# Tuning a minibinder against a Lysobacter TonB C-terminal domain

A histidine stands among the mostly hydrophobic side chains of a helix, beside the strand that ends the protein chain. Helix and strand form the binding site on our target, a TonB C-terminal domain-containing protein from Lysobacter.

Target sequence: MKLPVAVLALLPLAGSAAGFDARMAQARAAIATREGYAYDLALVPAIHAAMVKCVPPGRAAARRADAFTLVASVDPAGQVGNVQVRPVTPLSLCFGRELDAMKLQPPPRRPRGAGPHPILVQVHDTF

Starting 64-residue binder: PFFVIDLGGRPAIIAQDPDEYTPEMIERAKRKGRRLANEENQEVVVFVPDPNGKFRRYEVEPER

Modelled complex:
């Protein structure tokens, strides 16, 4: 029971049959459009704001940080939900919590019943 | 210090501290972007926040 089941099993409705990797693929598909790509670029200020809260500038923040991937959903009002991170670390949890607390720019419109807009943030280096 | 992320399959670098918006920091960010672009053989976008909260964008191409 020490598996990070909370990462995989906590979102059965959000993609239990699909899982984390399928959510990554859905987000990549959303980015494949011009509008989706432009939306991802527009997220940079929010990504920066969330990361600065978790890795503040200064000597204590000058350490190389572990890489992680975040998947989440953004509804038409810009509300973030269904946040998952891999791997689960103090940093990835902090970033996920900070991003979840934000109201983002509204995503591109999706057909009725298509669900919220999927997003993917892959952090490779935070030093 | 920089955040290195992937945006839609494209690498990006985000300079961390808007209070270090100086020519020297921008050049460091671009150099980091150049190294990454060469490693990935792919264009890298470098974002630098200024003190007003705006993000300057620099596109850095690989040399080969």
């Amino acid at each position: 029971m020490k598996l990070p089941v909370a990462v995989l099993a906590l979102l059965p409705l959000a993609g239990s049959a699909a899982g984390f990797d399928a959510r990554m693929a859905q987000a990549r598909a959303a980015i494949a459009t011009r509008e989706g790509y432009a939306y991802d670029l527009a997220l940079v200020p929010a990504i920066h704001a969330a990361m600065v809260k978790c890795v503040p500038p200064g000597r204590a923040a000058a350490r190389r940080a572990d890489a992680f991937t975040l998947v989440a959903s953004v509804d038409p009002a810009g509300q973030v939900g269904n946040v998952q991170v891999r791997p689960v670390t103090p940093l990835s949890l902090c970033f996920g919590r900070e991003l979840d607390a934000m109201k983002l720019q509204p995503p591109p419109r999706r057909p009725r019943g298509a669900g919220p807009h999927p997003i993917l943030v892959q952090v490779h280096d935070t030093f | 210090p920089f955040f290195v992320i992937d945006l839609g399959g494209r690498p990006a670098i985000i300079a961390q501290d808007p209070d270090e918006y100086t020519p020297e920091m921008i050049e460091r960010a671009k150099r980091k972007g150049r190294r990454l672009a060469n490693e990935e053989n792919q264009e890298v976008v470098v974002f630098v926040p200024d003190p007003n909260g705006k993000f300057r964008r620099y596109e850095v191409e690989p040399e080969r």

The binder's first strand pairs with the target strand from Q122 to F127, while its sheet faces the helix carrying that histidine, target H48. All structures and effects here are computed, not measured: each effect comes from comparing predicted interfaces. Each round alters the parent sequence, the best design up to that point. Residues belong to the binder unless labelled as the target's.

## Round 1: F2A + A15Y + R57F

F2 makes a backbone hydrogen bond with target F127, while A15 and R57 graze target H48 and L41, respectively. What these substitutions do, basically, is sharply reduce predicted binding, so the parent stays. The variant has no reliably modelled position on the target, leaving the cause unclear.

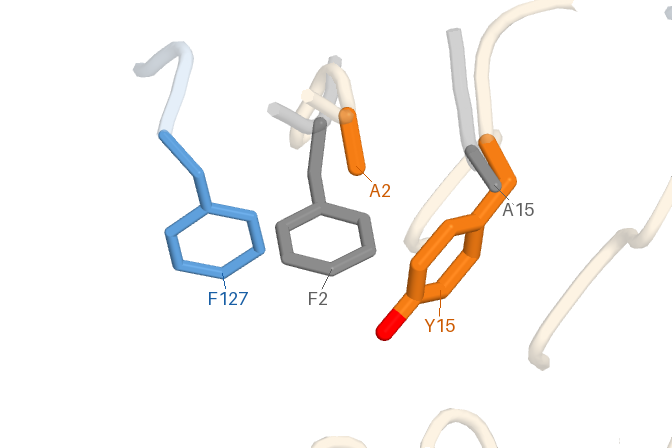
F2A and A15Y with target F127; in close-ups, old side chains are gray, new ones orange and target residues blue. The close-ups each come from a single predicted structure, whose polar contacts are dashed; the description keeps to bonds found in a majority of the models.

## Round 2: P1G + F55V

P1 brushes target F127, and F55 rests against target V44, P45 and H48. The variant shows a large predicted affinity loss and is dropped. V55 hardly reaches target H48, and F3 and I5 lose helix contacts too. Valine is probably too short to replace the ring, though P1G may contribute.

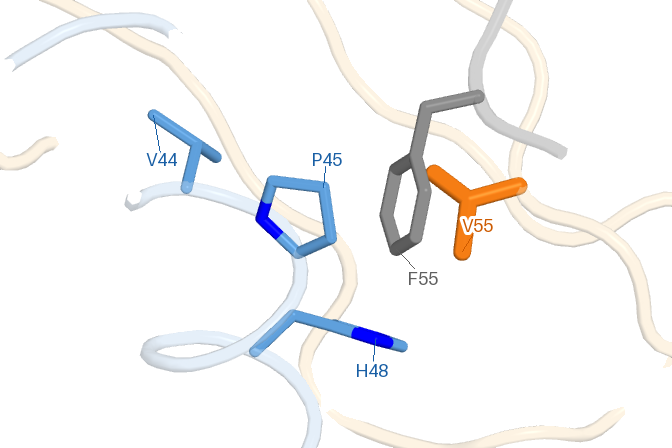
F55V with target V44, P45 and H48.

## Round 3: F2M + F3I + F55Y

F2 pairs with target F127, F3 nestles among target H48, M51, V52 and T126, and F55 covers the helix. When these substitutions enter the parent sequence, predicted binding declines, so they are discarded. M2 keeps the backbone pairing, and Y55 trades target V44 for a hydrogen bond to target H48. I3 retains only target M51, suggesting that isoleucine underfills this hollow.

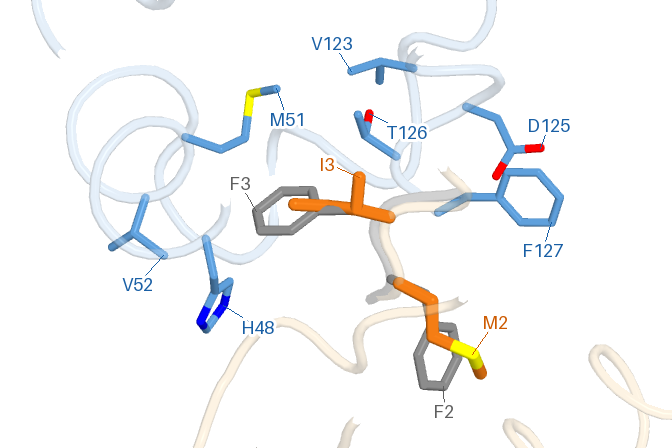
F3I and F2M with target H48, M51, V52 and F127.

## Round 4: V4R + Q16R

V4 pairs with and lies against target H124 and D125. Q16 hydrogen-bonds to target H48 and the backbone of target V55. What this pair does is boost predicted binding, and it joins the parent sequence.

R4 keeps the strand pairing, reaches target F127 and forms a salt bridge with target D125. R16 adds packing and a hydrogen bond at target V52. Both arginines plausibly help by offering hydrogen-bond donors on a long arm.

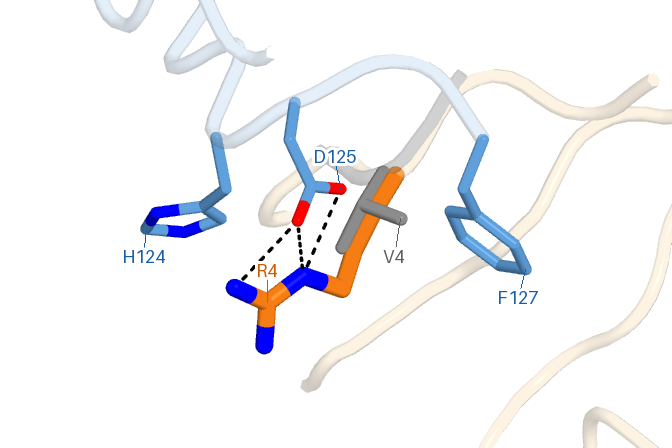
V4R with target H124, D125 and F127.

## Round 5: D6K + R10Y

D6 pairs with target Q122 and leans on target H124, while R10 hydrogen-bonds to target Y37. The result is a predicted affinity gain, and both substitutions carry forward.

K6 makes the same contacts as the aspartate. Y10 settles against target I31 and Y37, and G8 extends the backbone pairing to target L120. The ring may suit this hydrophobic patch, although removing a negative charge at position 6 could also matter.

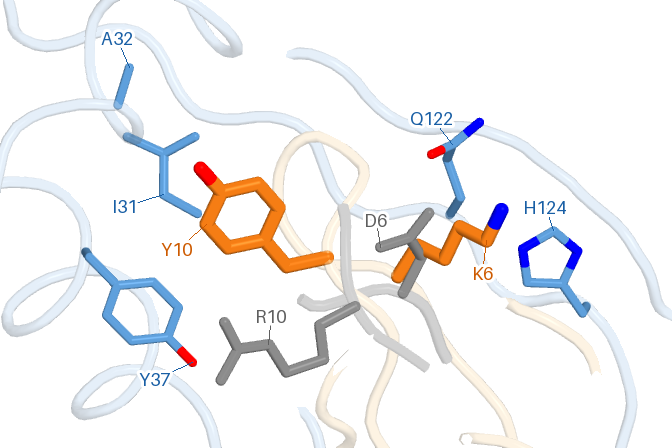
D6K and R10Y with target I31, Y37, Q122 and H124.

## Round 6: F3I + K6T + A15E

F3 fills its hollow, now including target V55; K6 lies along target Q122 and H124; A15 skims target H48. With these changes in the parent sequence, predicted binding declines steeply, and none is kept. T6 adds hydrogen bonding to target H124, but I3 touches only target M51 and T126, and G8 loses its pairing. Isoleucine again looks too small.

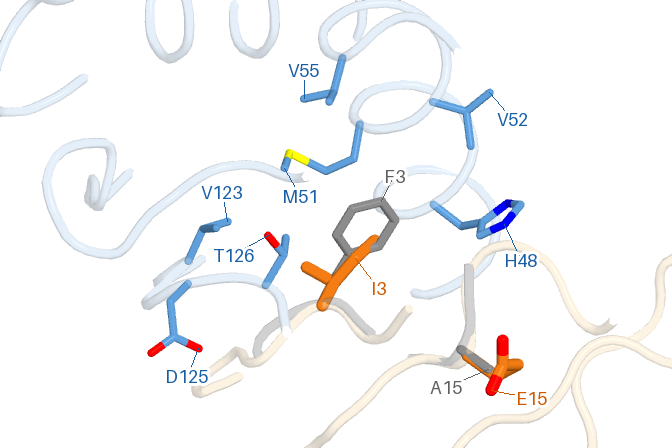
F3I and A15E with target H48, M51, V52, V55 and T126.

## Round 7: F3W + K6S + M25L

F3 and K6 sit as before, and M25, in the binder's helix, makes no lasting target contact. The basic effect is to boost predicted binding, making this the new parent sequence.

W3 spans target M51, V52, V55 and T126, S6 hydrogen-bonds to target H124, and L25 stays off the interface. A broad indole likely suits the hollow, though its share of the gain is not isolated.

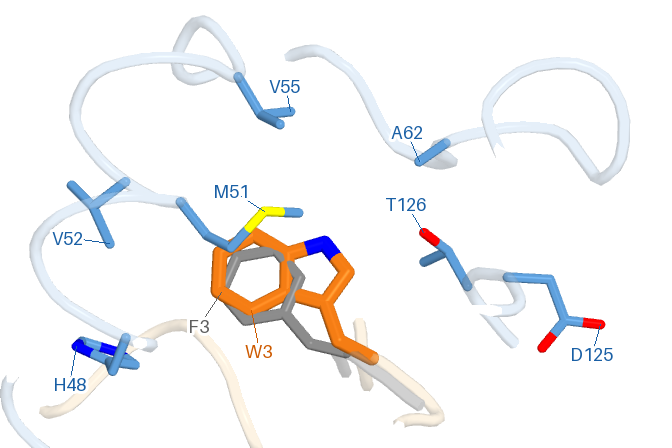
F3W with target H48, M51, V52, V55 and T126.

## Round 8: R4I + P49E

R4 holds the salt bridge to target D125, and P49 lies just within reach of target H48. This variant brings a large predicted affinity loss and is set aside. No dependable complex emerges. Isoleucine cannot form the salt bridge, but placing glutamate in the binder's third strand could be equally responsible.

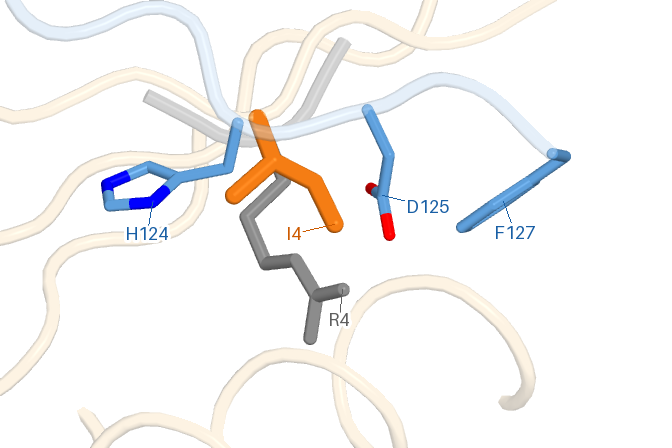
R4I with target H124, D125 and F127.

## Round 9: S6E + R16Q

S6 hydrogen-bonds to target H124, and R16 to target H48 and the backbone of target V55 and P56. When both are replaced, predicted binding falls sharply, so the parent stands. E6 loses the bond to target H124, and Q16 the one to target V55. The added negative charge may also sit poorly near target D125.

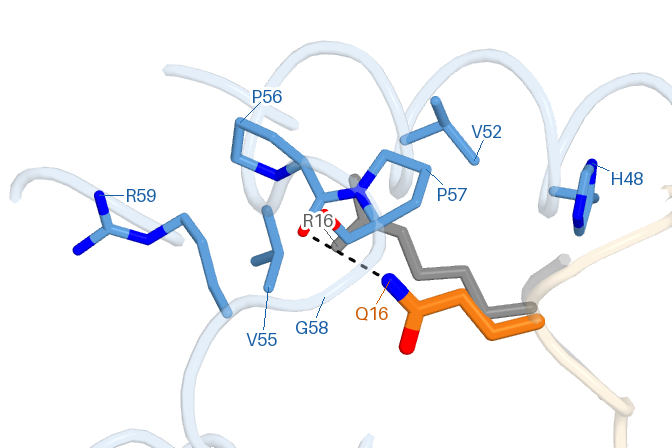
R16Q with target H48, V55, P56 and P57.

## Round 10: I5W + F47Y

I5 touches target V123, and F47 covers target L41 and V44. What these larger residues do is greatly reduce predicted binding, and neither is retained. W5 gains target I47, H48 and M51, and Y47 keeps the old contacts, but L7 and I14 lose their hold on the helix. The extra bulk may prop the surfaces apart.

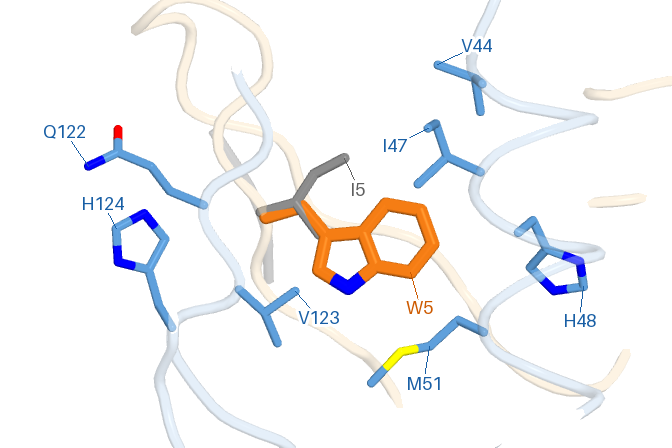
I5W with target I47, H48, M51 and V123.

## Round 11: S6N + L7W + R57V

S6 bonds to target H124, L7 lies against target L41 and V121, and R57 grazes target L41. The outcome is a large predicted affinity loss, leaving the parent unchanged. N6 preserves the serine's contacts, and V57 leaves the interface. W7 shifts to target D40, V44 and I47, while G8 loses its pairing and Y10 loses target I31. Tryptophan may crowd this end of the strand.

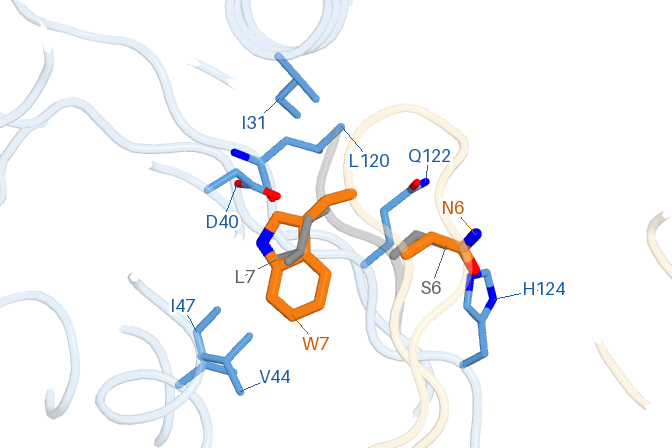
L7W and S6N with target D40, V44, I47, Q122 and H124.

## Round 12: W3K + R4N + S6D

W3 occupies the hollow, R4 pairs with target D125, and S6 bonds to target H124. Once all three are changed in the parent sequence, predicted binding drops steeply, and the variant is rejected. Its placement is too uncertain to read contacts from. Losing both the ring and the salt bridge is a plausible cause.

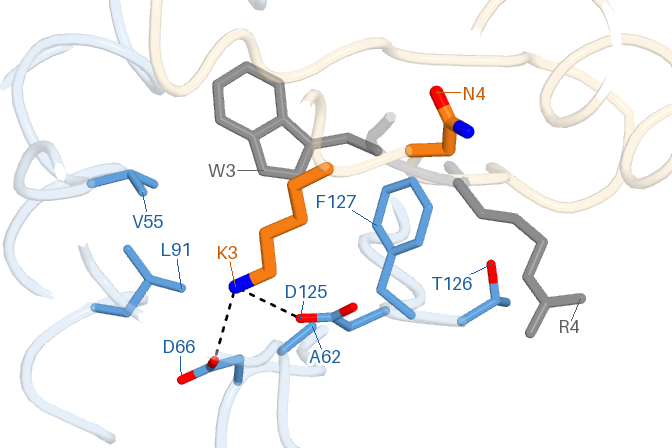
W3K and R4N with target V55, D125, T126 and F127.

## Round 13: P1G + I13V + F47V

P1 brushes the target's C-terminus, I13 meets target F127, and F47 covers target L41 and V44. Together these substitutions sharply reduce predicted binding and go no further. V13 still meets target F127, but V47 keeps only target V44, and L7 also loses target L41. Leaving that leucine with so little cover may be costly.

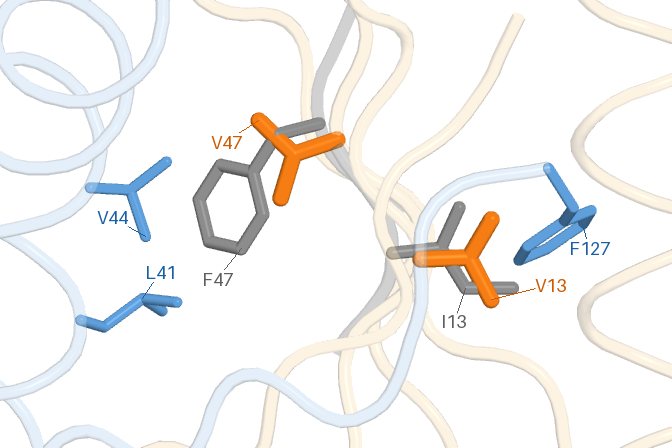
F47V and I13V with target L41, V44 and F127.

## Round 14: P1R + F47Y

P1 lightly contacts target A60, T126 and F127, and F47 rests on target L41 and V44. The variant gives a large predicted affinity loss, so the parent remains. R1 only skims target F127, Y47 loses target L41, and W3 loses target V55. A hydroxyl may be unwelcome on this nonpolar patch, but neither tyrosine variant tests it alone.

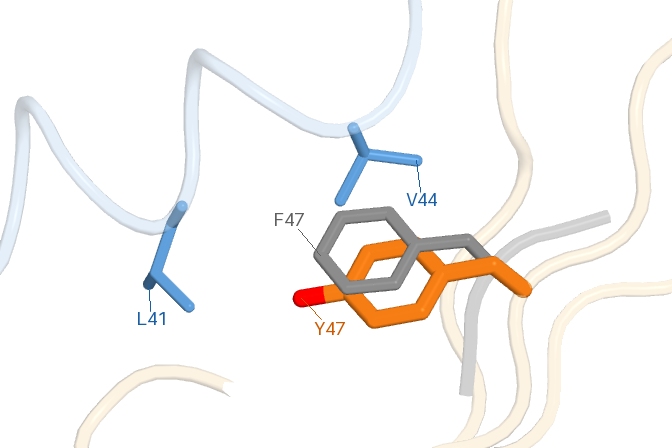
F47Y with target L41 and V44.

## Round 15: P1G + R4N + F47A

P1 sits by the target's C-terminus, R4 bridges to target D125, and F47 lies on the helix. When this set enters the parent sequence, predicted binding declines, and it is not adopted. N4 replaces the salt bridge with a hydrogen bond, and A47 scarcely reaches target V44. Both changes could weaken the interface, though the contacts do not explain why the loss is milder than in round 13.

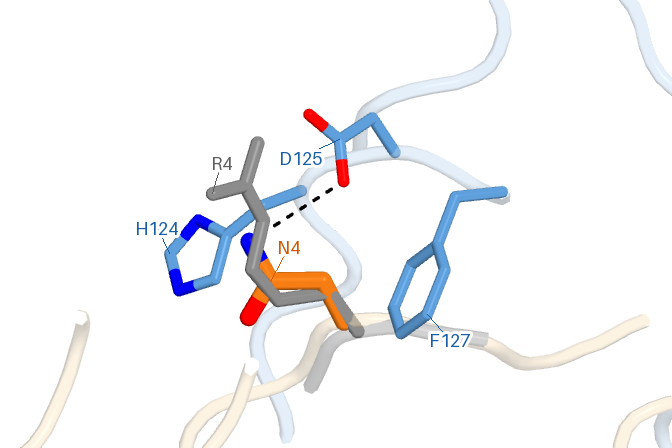
R4N with target H124, D125 and F127.

## Round 16: R4L + R16F

R4 engages target D125, and R16 bonds to target H48, V55 and P56. What this pair does, basically, is cut predicted binding severely, so both arginines stay. L4 keeps the backbone pairing without the salt bridge, and F16 only brushes target H48 and V52. Hydrophobic side chains apparently cannot replace these polar links.

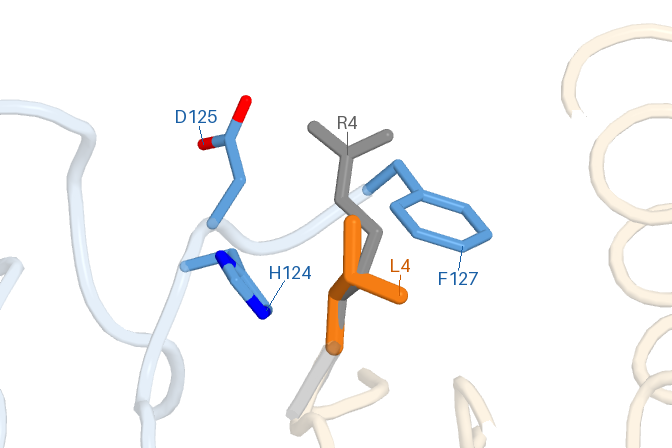
R4L with target H124, D125 and F127.

## Round 17: P1V + F2T + S6M

P1 grazes the target's C-terminus, F2 pairs with and lies against target F127, and S6 bonds to target H124. A large predicted affinity loss follows, and the variant is dropped. Backbone pairing survives, but T2 trades ring packing for a hydrogen bond, and M6 loses the bond to target H124. Either could contribute, as could replacing the proline.

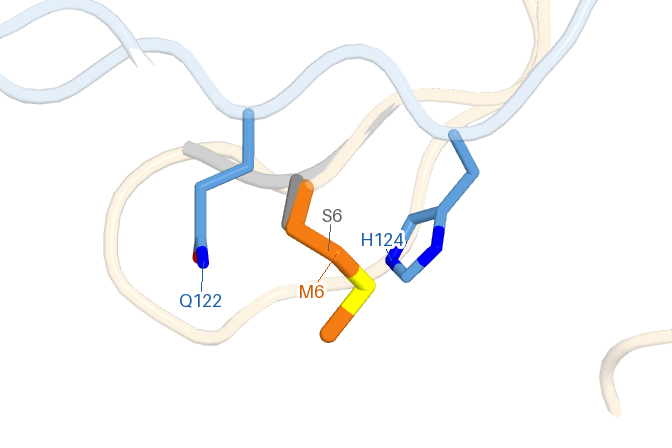
S6M with target Q122 and H124.

## Round 18: A12Y + V45T + F47V

A12 has no lasting target contact, V45 skims target Y37, and F47 covers target L41 and V44. When these substitutions are introduced into the parent sequence, predicted binding improves, and they are kept.

Y12 now lies across target L41 and V44, V47 retains target V44, and T45 remains peripheral. I5 and L7 both gain target I47. F47V accompanied a loss in round 13, so the likely difference is that Y12 takes over the ring's job, with valine making room.

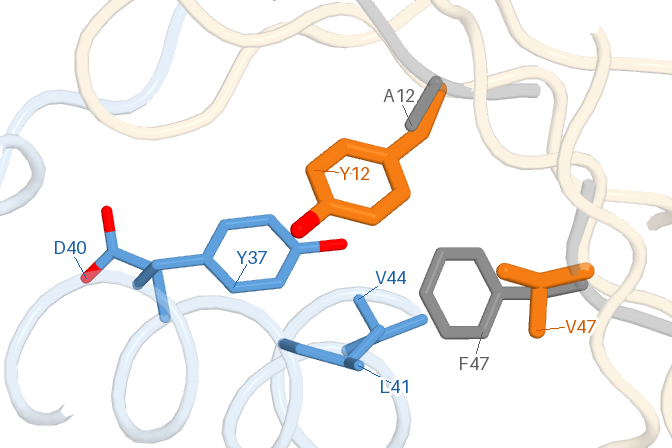
A12Y and F47V with target Y37, D40, L41 and V44.

## The resulting design

The round 18 variant is the best overall, with a confidently modelled interface and far better predicted binding than the start. It carries F3W + V4R + D6S + R10Y + A12Y + Q16R + M25L + V45T + F47V.

Final sequence: PFWRISLGGYPYIIARDPDEYTPELIERAKRKGRRLANEENQEVTVVVPDPNGKFRRYEVEPER

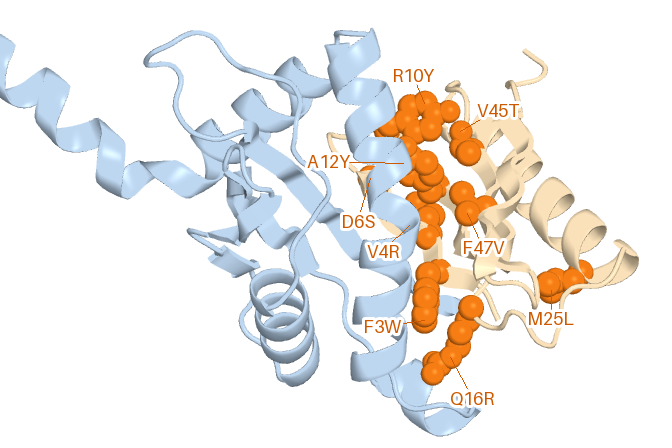
The final complex, with the target pale blue, the binder pale orange and side chains that differ from the start as orange spheres.

## What this target wants

The predictions favor a binder whose first strand pairs with the target from L120 to F127. Along it, they favor phenylalanine at position 2 against target F127, a large aromatic at 3 beside target M51 and V52, and arginine at 4 for target D125. Medium aliphatic residues suit 5 and 7, while serine at 6 can hydrogen-bond to target H124.

On the target helix, the favored arrangement has tyrosine at 10 against target Y37, a ring from 12 or 47 over target L41 and V44, and phenylalanine at 55 beside target P45 and H48. Arginine at 16 hydrogen-bonds to the loop beyond.

The predictions disfavor smaller residues at 3 or 55, tryptophan at 5 or 7, new acidic residues at 6, replacing the arginines at 4 and 16, and removing the ring at 47 without supplying another. Every substitution was tried in company, so these preferences remain inferences from combinations.